# Design review: a minibinder against a Weeksellaceae SMI1/KNR4 family protein

The starting design was a helical minibinder of 66 residues that laid its first two helices against strands and loops of an SMI1/KNR4 family protein from Weeksellaceae.

Target sequence: MKTIEIPIQVPNGFKIDSLDKKNSLITCSEIPKDIKEQIKSFQDAISKLGEDDEDVKAFRSIENLEIPKHIIAHLQLIIIAKALNEDWIPDWSDSSQYKYYPWFNMESSSAGGFVYDDFAYCYASTNVGSRLCFKSIELAEYAGKQFKDIYEEYFLIK

Starting binder: GLTRREKQRLHLKIQDEFIEILKKEGIDFDEKRVTKLFQEVEKTPEYEYYLRNPEEMKALVRKMLQ

Predicted starting complex, target first:
Amino acid sequence: MKTIEIPIQVPNGFKIDSLDKKNSLITCSEIPKDIKEQIKSFQDAISKLGEDDEDVKAFRSIENLEIPKHIIAHLQLIIIAKALNEDWIPDWSDSSQYKYYPWFNMESSSAGGFVYDDFAYCYASTNVGSRLCFKSIELAEYAGKQFKDIYEEYFLIK
Amino acid sequence: GLTRREKQRLHLKIQDEFIEILKKEGIDFDEKRVTKLFQEVEKTPEYEYYLRNPEEMKALVRKMLQ
């Protein structure tokens, strides 16, 4: 089997979008500085973390198995939160570091149905835990609104 | 009485207002220390009173910061 590697140089701050084989072109676009603009889908979160991430590898190992949807959703949310938090990890020994998380209207029959219902925070005691909290109010709100369907799969028994 | 989430919203609002006041006054401060001082007020039986009386809460924390 014969393979070759063709090195390319992507300008700093750009990412590869596509390969046009017919015209021998690689299209690159500027990477947004705001993480919320980078991560709009679950696949974006995987792309941010990379395939070597332990949680991404766990997802890949089970994604084609008959696993209950809420278990898949839990892992997806862990991956999304990790990607949105970038290098931030909650420090439970630091009570001055607030950890934020979305709240949801759980009444599926009400007007609006399952929907983001503001944020909450913790600093030492929690019912949310490390993997589903966020470094900022803005990220908690974004995650709860942008990934509402995945949160719904995780939180509601249907 | 105030629900837990209402208390949290008021707490963060009052804390943020206090921090903005210190910034506008040009006072050098440690945000972590300010956060912990507001948490000390949270531990008191008078917490809900202070949440309903934000100027008194800010005044208390300013005194504690000195």

On binder helix 1, Arg5 and Arg9 formed salt bridges with target Asp117 and Asp118, respectively. Binder Gln8 hydrogen-bonded to the backbone of target Tyr121, and binder Leu12 sat among target Tyr98, Phe119 and Tyr121. On helix 2, binder Lys32, Thr35, Lys36, Gln39 and Glu42 met the target loop residues Asp94, Ser95, Ser96, Tyr98 and Tyr123.

All structures and binding outcomes here were computed, and none was measured. Each candidate was made from, and compared with, the best design so far, called the template.

## 1. L2F

Relative to the template, L2F was predicted to bind about the same. Binder position 2 lay in a loop, where neither leucine nor phenylalanine kept hold of the target. The starting design remained the template.

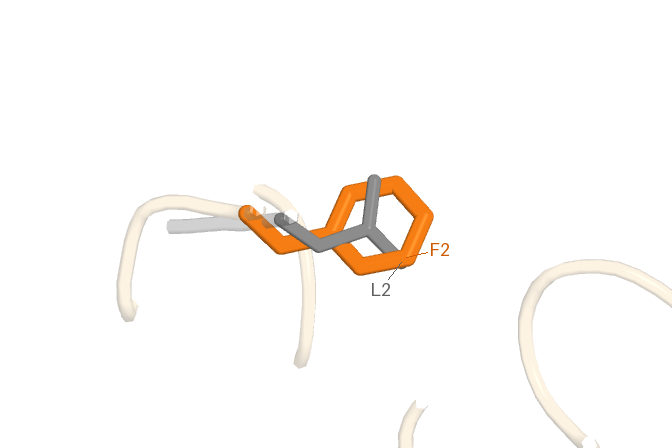
L2F, with the old side chain gray and the new one orange; target residues, otherwise blue, are too distant to be drawn. Throughout, dashed lines are the polar contacts of just the one model drawn; the description keeps to bonds found in a majority of the models.

## 2. I19M

The computed binding verdict for I19M was steady. Neither side chain at this helix 1 position engaged the target. Binder Arg9 lost its packing against target Asp118 at no evident cost, and the mutation was not kept.

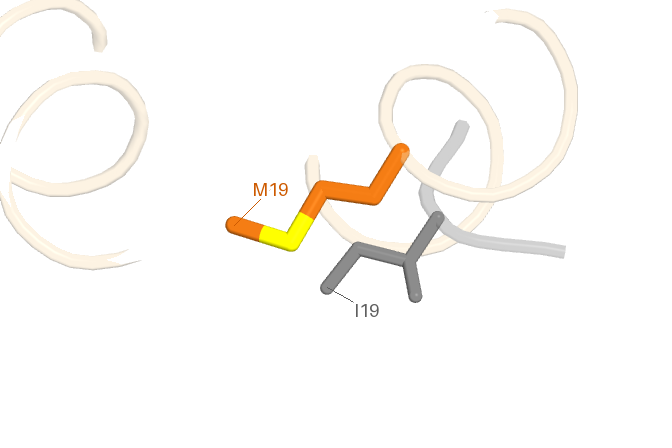
I19M, with no target residue near enough to draw.

## 3. K36T

K36T was expected to make the binder neither tighter nor looser. On helix 2, Lys36 had rested against target Ser96, whereas threonine made no lasting contact, suggesting that this packing contributed little. Lysine stayed.

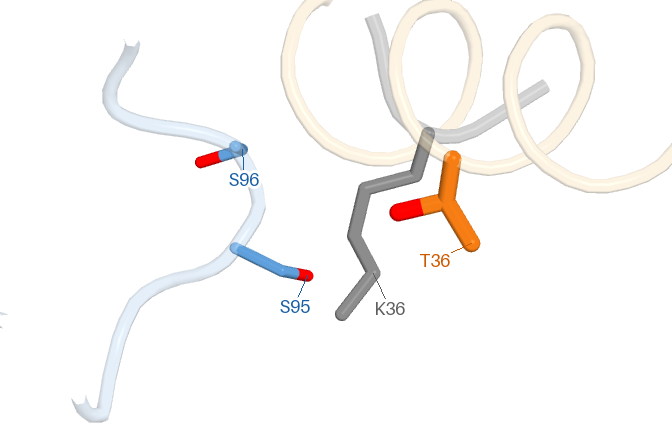
K36T beside target Ser95 and Ser96.

## 4. Q39N

Relative to the template, Q39N was predicted to bind better. On helix 2, Gln39 had hydrogen-bonded to target Tyr98 and the backbone of target Ser95 while lying against target Tyr123. Asparagine preserved all of this and added packing against Tyr98. Being a methylene shorter, it probably fitted the same amide more snugly between the target loops. This candidate became the template.

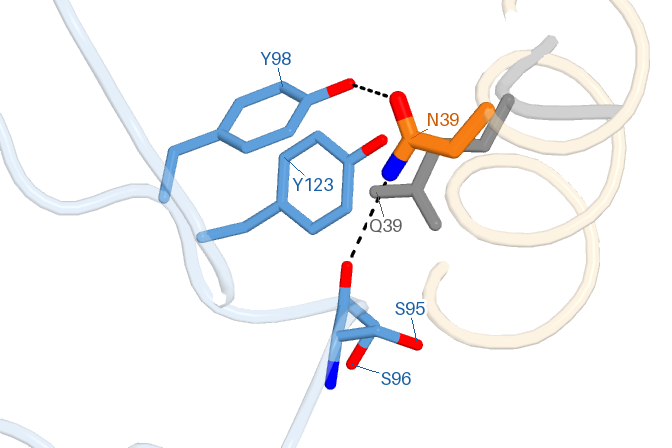
Q39N among target Ser95, Ser96, Tyr98 and Tyr123.

## 5. H11Y and N39L

With H11Y and N39L, predicted binding worsened. In the template, His11 on helix 1 only grazed target Tyr98 and Tyr121, while binder Asn39 supplied hydrogen bonds that a leucine side chain cannot make. Their loss was a plausible cause, but the candidate could not be placed reliably and neither mutation was tested alone. Both were dropped.

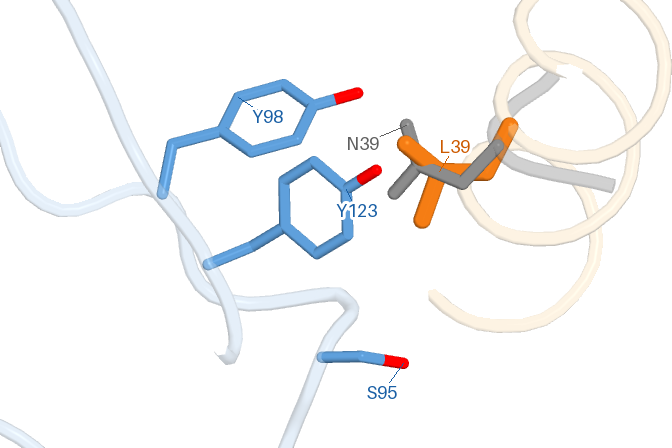
N39L with target Ser95, Tyr98 and Tyr123.

## 6. L12A and N39D

L12A with N39D was expected to make a far looser binder. No dependable bound arrangement emerged, so the reasons were a matter of inference. Alanine would remove most of the hydrophobic bulk that binder Leu12 set against target Tyr98, Phe119 and Tyr121. Aspartate at binder position 39 would add a charge and remove the amide's hydrogen-bond donor. Either could have been responsible, and the template stood.

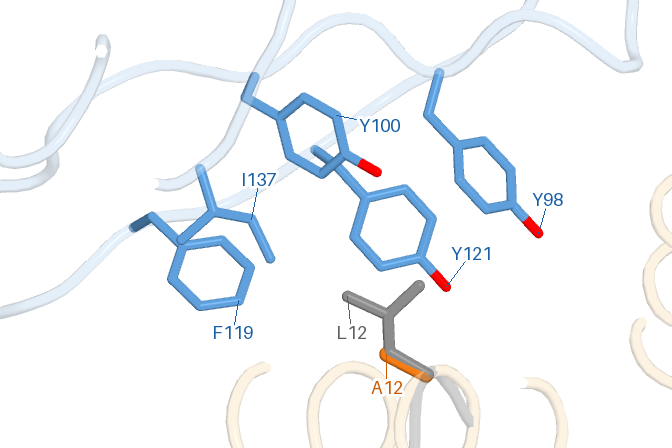
L12A, laid onto the earlier design's pose, with target Tyr98, Tyr100, Phe119, Tyr121 and Ile137.

## 7. Q8M and L12F

Against the template, Q8M with L12F was predicted to bind far worse, and its placement was uncertain. Methionine could not reproduce the hydrogen bond from binder Gln8 to the backbone of target Tyr121, and phenylalanine may have crowded the aromatic site that held binder Leu12. These helix 1 mutations were not separated, and neither was kept.

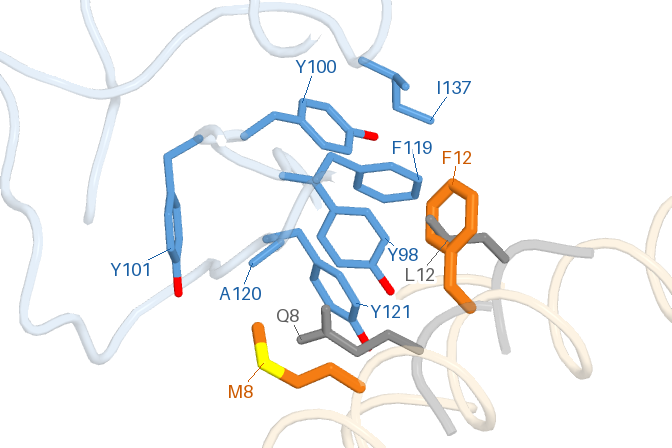
L12F and Q8M with target Tyr98, Tyr100, Tyr101, Phe119, Ala120, Tyr121 and Ile137.

## 8. R4Y

With R4Y, computed binding improved greatly. Arg4, early in helix 1, had hydrogen-bonded to target Tyr101. Tyrosine instead packed against target Trp103, and binder Gln15 gained packing against target Tyr98. An aromatic ring against the tryptophan's broad indole was probably worth more than a hydrogen bond from a flexible arginine. R4Y joined Q39N in the template.

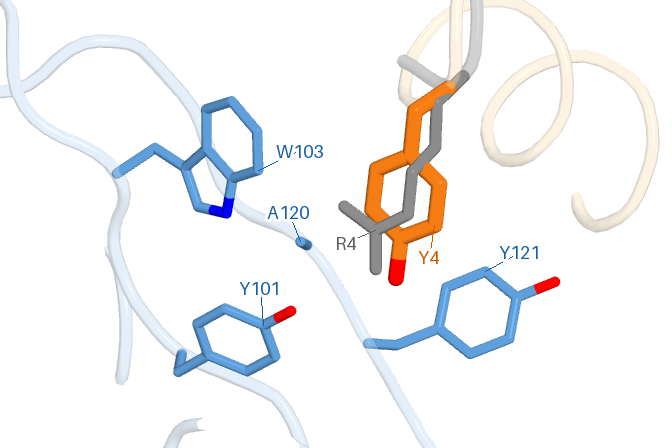
R4Y with target Tyr101, Trp103, Ala120 and Tyr121.

## 9. R5Y and E42V

R5Y with E42V made a much looser binder in the predictions. Binder Tyr5 still lay against target Trp103 and found a hydrogen bond to target Asp118, but arginine's salt bridge and backbone hydrogen bond with target Asp117 were gone. On helix 2, Val42 only brushed target Tyr123, to which glutamate had hydrogen-bonded. Binder Gln15 also lost its packing against target Tyr98. Lost polar contacts on either helix could have explained the decline, and the pair was rejected.

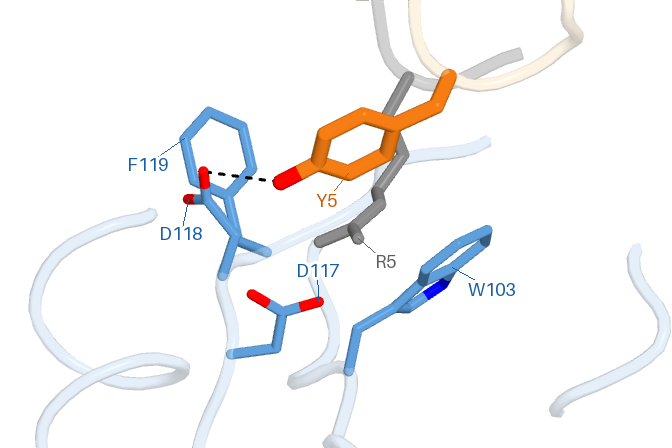
R5Y with target Trp103, Asp117, Asp118 and Phe119.

## 10. N39W

Relative to the template, N39W was predicted to bind far worse. The complex could not be modelled with confidence. Tryptophan was probably too large for the space that binder Asn39 occupied between target Ser95, Tyr98 and Tyr123, and unable to copy its hydrogen bonds. Asparagine stayed.

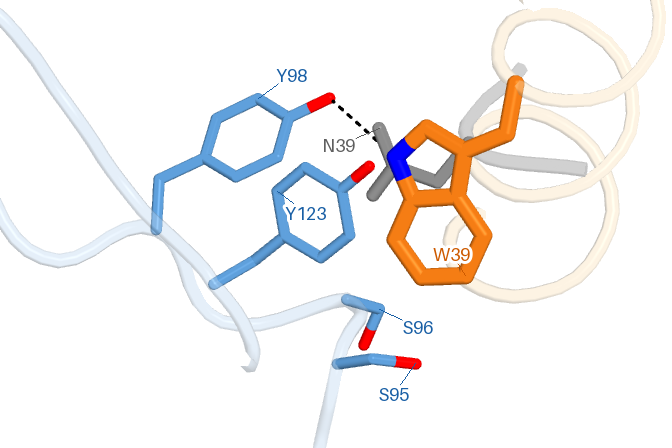
N39W with target Ser95, Ser96, Tyr98 and Tyr123.

## 11. Q15L and N39Q

Modelled binding worsened with Q15L and N39Q. On helix 1, Gln15 had hydrogen-bonded to and packed against target Tyr98, which leucine scarcely reached. Binder Gln39 also lacked asparagine's packing against Tyr98, although it engaged target Ser95 more fully and binder Lys32 gained a salt bridge with target Asp94. The result agreed with the earlier preference for Asn39, but did not isolate the effect of Q15L. The template was unchanged.

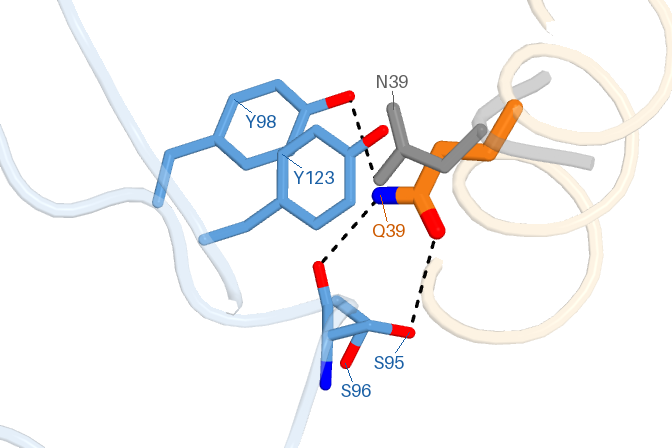
N39Q with target Ser95, Ser96, Tyr98 and Tyr123.

## 12. R5W and T35L

R5W with T35L was expected to loosen binding greatly. Binder Trp5 lay against target Trp103 and Asp118 but gave up arginine's hold on target Asp117. On helix 2, Leu35 touched target Ser96 and Tyr98 as threonine had. Binder Tyr4 gained a hydrogen bond to target Tyr101, while binder His11 lost its bond to target Tyr98. As in candidate 9, the missing arginine was a likely but unproven cause. Neither mutation was kept.

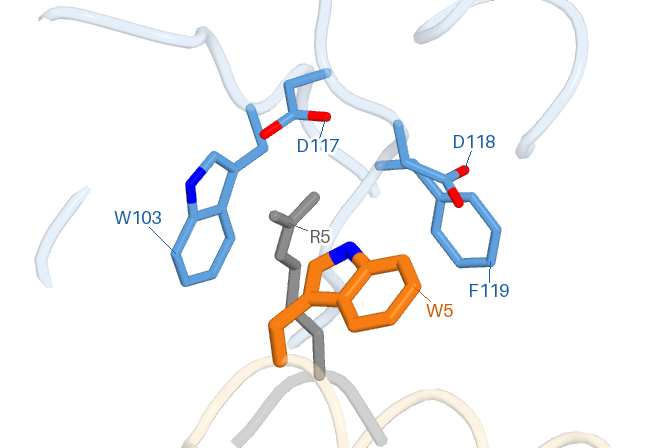
R5W with target Trp103, Asp117, Asp118 and Phe119.

## 13. N39D and K43F

Compared with the template, N39D with K43F was predicted to bind far worse and gave no trustworthy pose. Lys43 on helix 2 had only skimmed target Tyr123, so suspicion fell on binder Asp39, which could not donate a hydrogen bond to the backbone of target Ser95. An effect of the phenylalanine could not be excluded, and both were discarded.

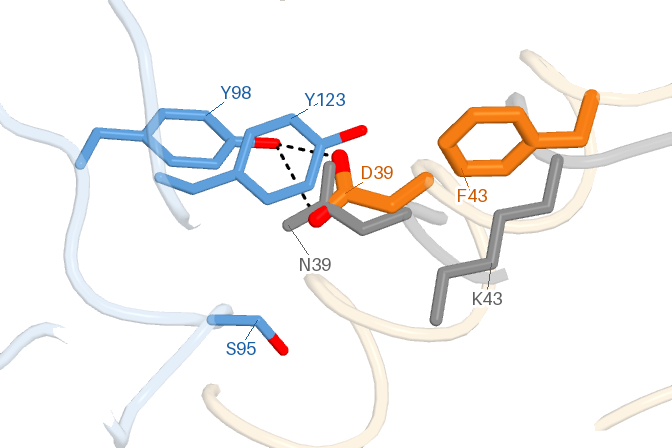
N39D and K43F with target Ser95, Tyr98 and Tyr123.

## 14. Y49F

Predicted binding held steady with Y49F. This position on binder helix 3 had no persistent contact with the target, with or without the hydroxyl. The template kept tyrosine.

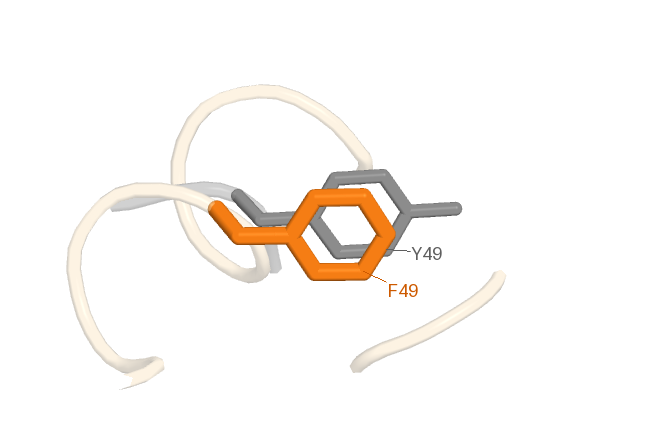
Y49F, with no target residue within drawing range.

## 15. R9I

R9I was computed to make a far looser binder. On helix 1, Arg9 had paired with target Asp118, packed against target Phe119 and hydrogen-bonded to that residue's backbone. Isoleucine made only glancing contact with Asp118, and binder His11 switched its hydrogen bond from target Tyr98 to Tyr121. This single mutation suggested that the site needed arginine's reach and polar tip. Arg9 stayed.

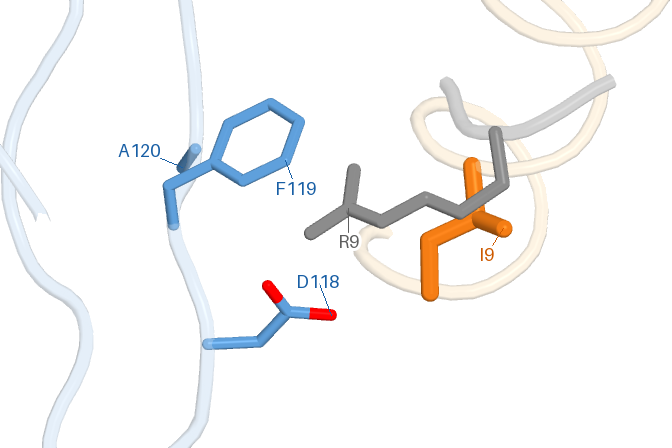
R9I with target Asp118, Phe119 and Ala120.

## 16. R9H and K43L

Relative to the template, R9H with K43L was predicted to bind worse. Binder His9 lay against target Asp118 and Phe119 and kept the backbone hydrogen bond, but formed no salt bridge. Binder Leu43 lost lysine's faint contact with target Tyr123, and binder His11 lost its bond to target Tyr98. Histidine's partial imitation of arginine may explain why the decline was smaller than with isoleucine, although K43L clouded the comparison. Neither was adopted.

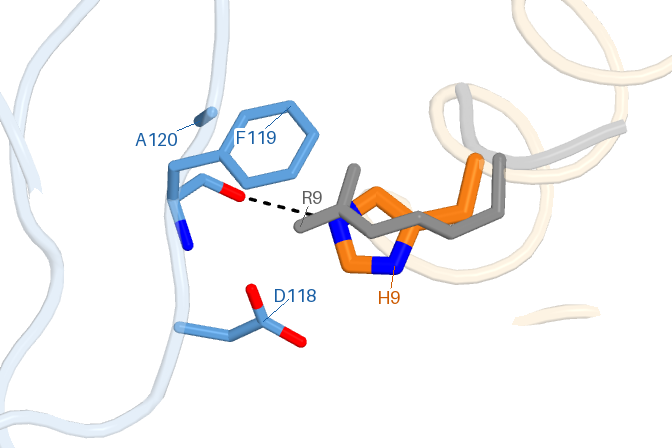
R9H with target Asp118, Phe119 and Ala120.

## 17. Y4F and Q15L

With Y4F and Q15L, predicted binding improved. Binder Phe4 packed against target Trp103 as tyrosine had, suggesting that the hydroxyl was dispensable. Binder Leu15 gave up glutamine's hydrogen bond and most of its contact with target Tyr98, while binder His11 gained packing against target Tyr121. These contacts did not clearly explain the gain, and neither mutation could be credited alone. Both entered the template.

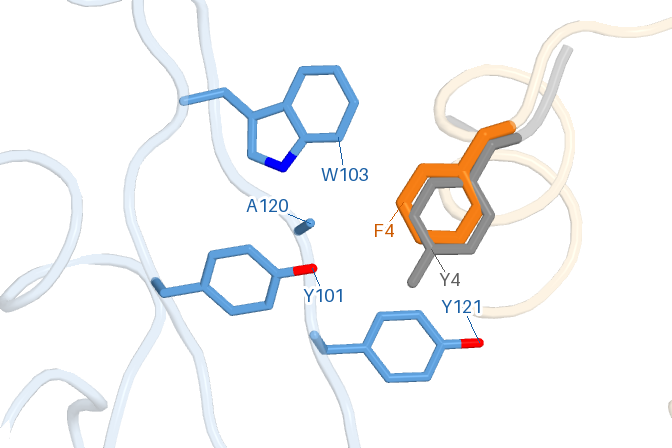
Y4F with target Tyr101, Trp103, Ala120 and Tyr121.

## The final design and the target's preferences

Candidate 17 ranked highest overall. It differed from the start by R4F, Q15L and Q39N, and was predicted to bind far better, with a confidently modelled interface.

Final binder: GLTFREKQRLHLKILDEFIEILKKEGIDFDEKRVTKLFNEVEKTPEYEYYLRNPEEMKALVRKMLQ

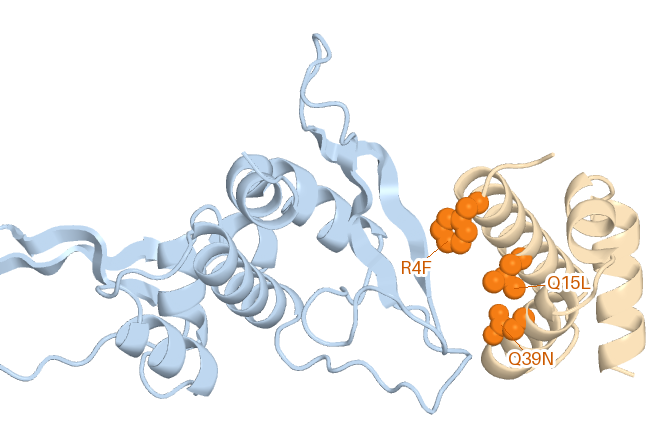
The whole final complex, with the target pale blue, the binder pale orange and the side chains that differ from the start as orange spheres.

On binder helix 1, the predictions favored an aromatic ring at position 4 against target Trp103, and arginines at positions 5 and 9 facing target Asp117 and Asp118. The best design also kept Gln8 bonded to the backbone of target Tyr121, His11 against target Tyr98 and Tyr121, and a medium-sized hydrophobic residue, Leu12, among the target's aromatic rings. Evidence for binder positions 5, 8, 11, 12 and 15 came only from paired mutations.

On binder helix 2, the predictions favored the short, neutral amide of Asn39 between target Ser95, Tyr98 and Tyr123. Binder Thr35, against target Ser96 and Tyr98, and binder Glu42, bonded to target Tyr123, flanked it, though neither was varied alone. The mutations tried at binder positions 2, 19, 36 and 49 made little difference.

The predictions argued against replacing binder Arg5 or Arg9, shrinking or enlarging Leu12, or putting a bulky, hydrophobic or acidic side chain at position 39.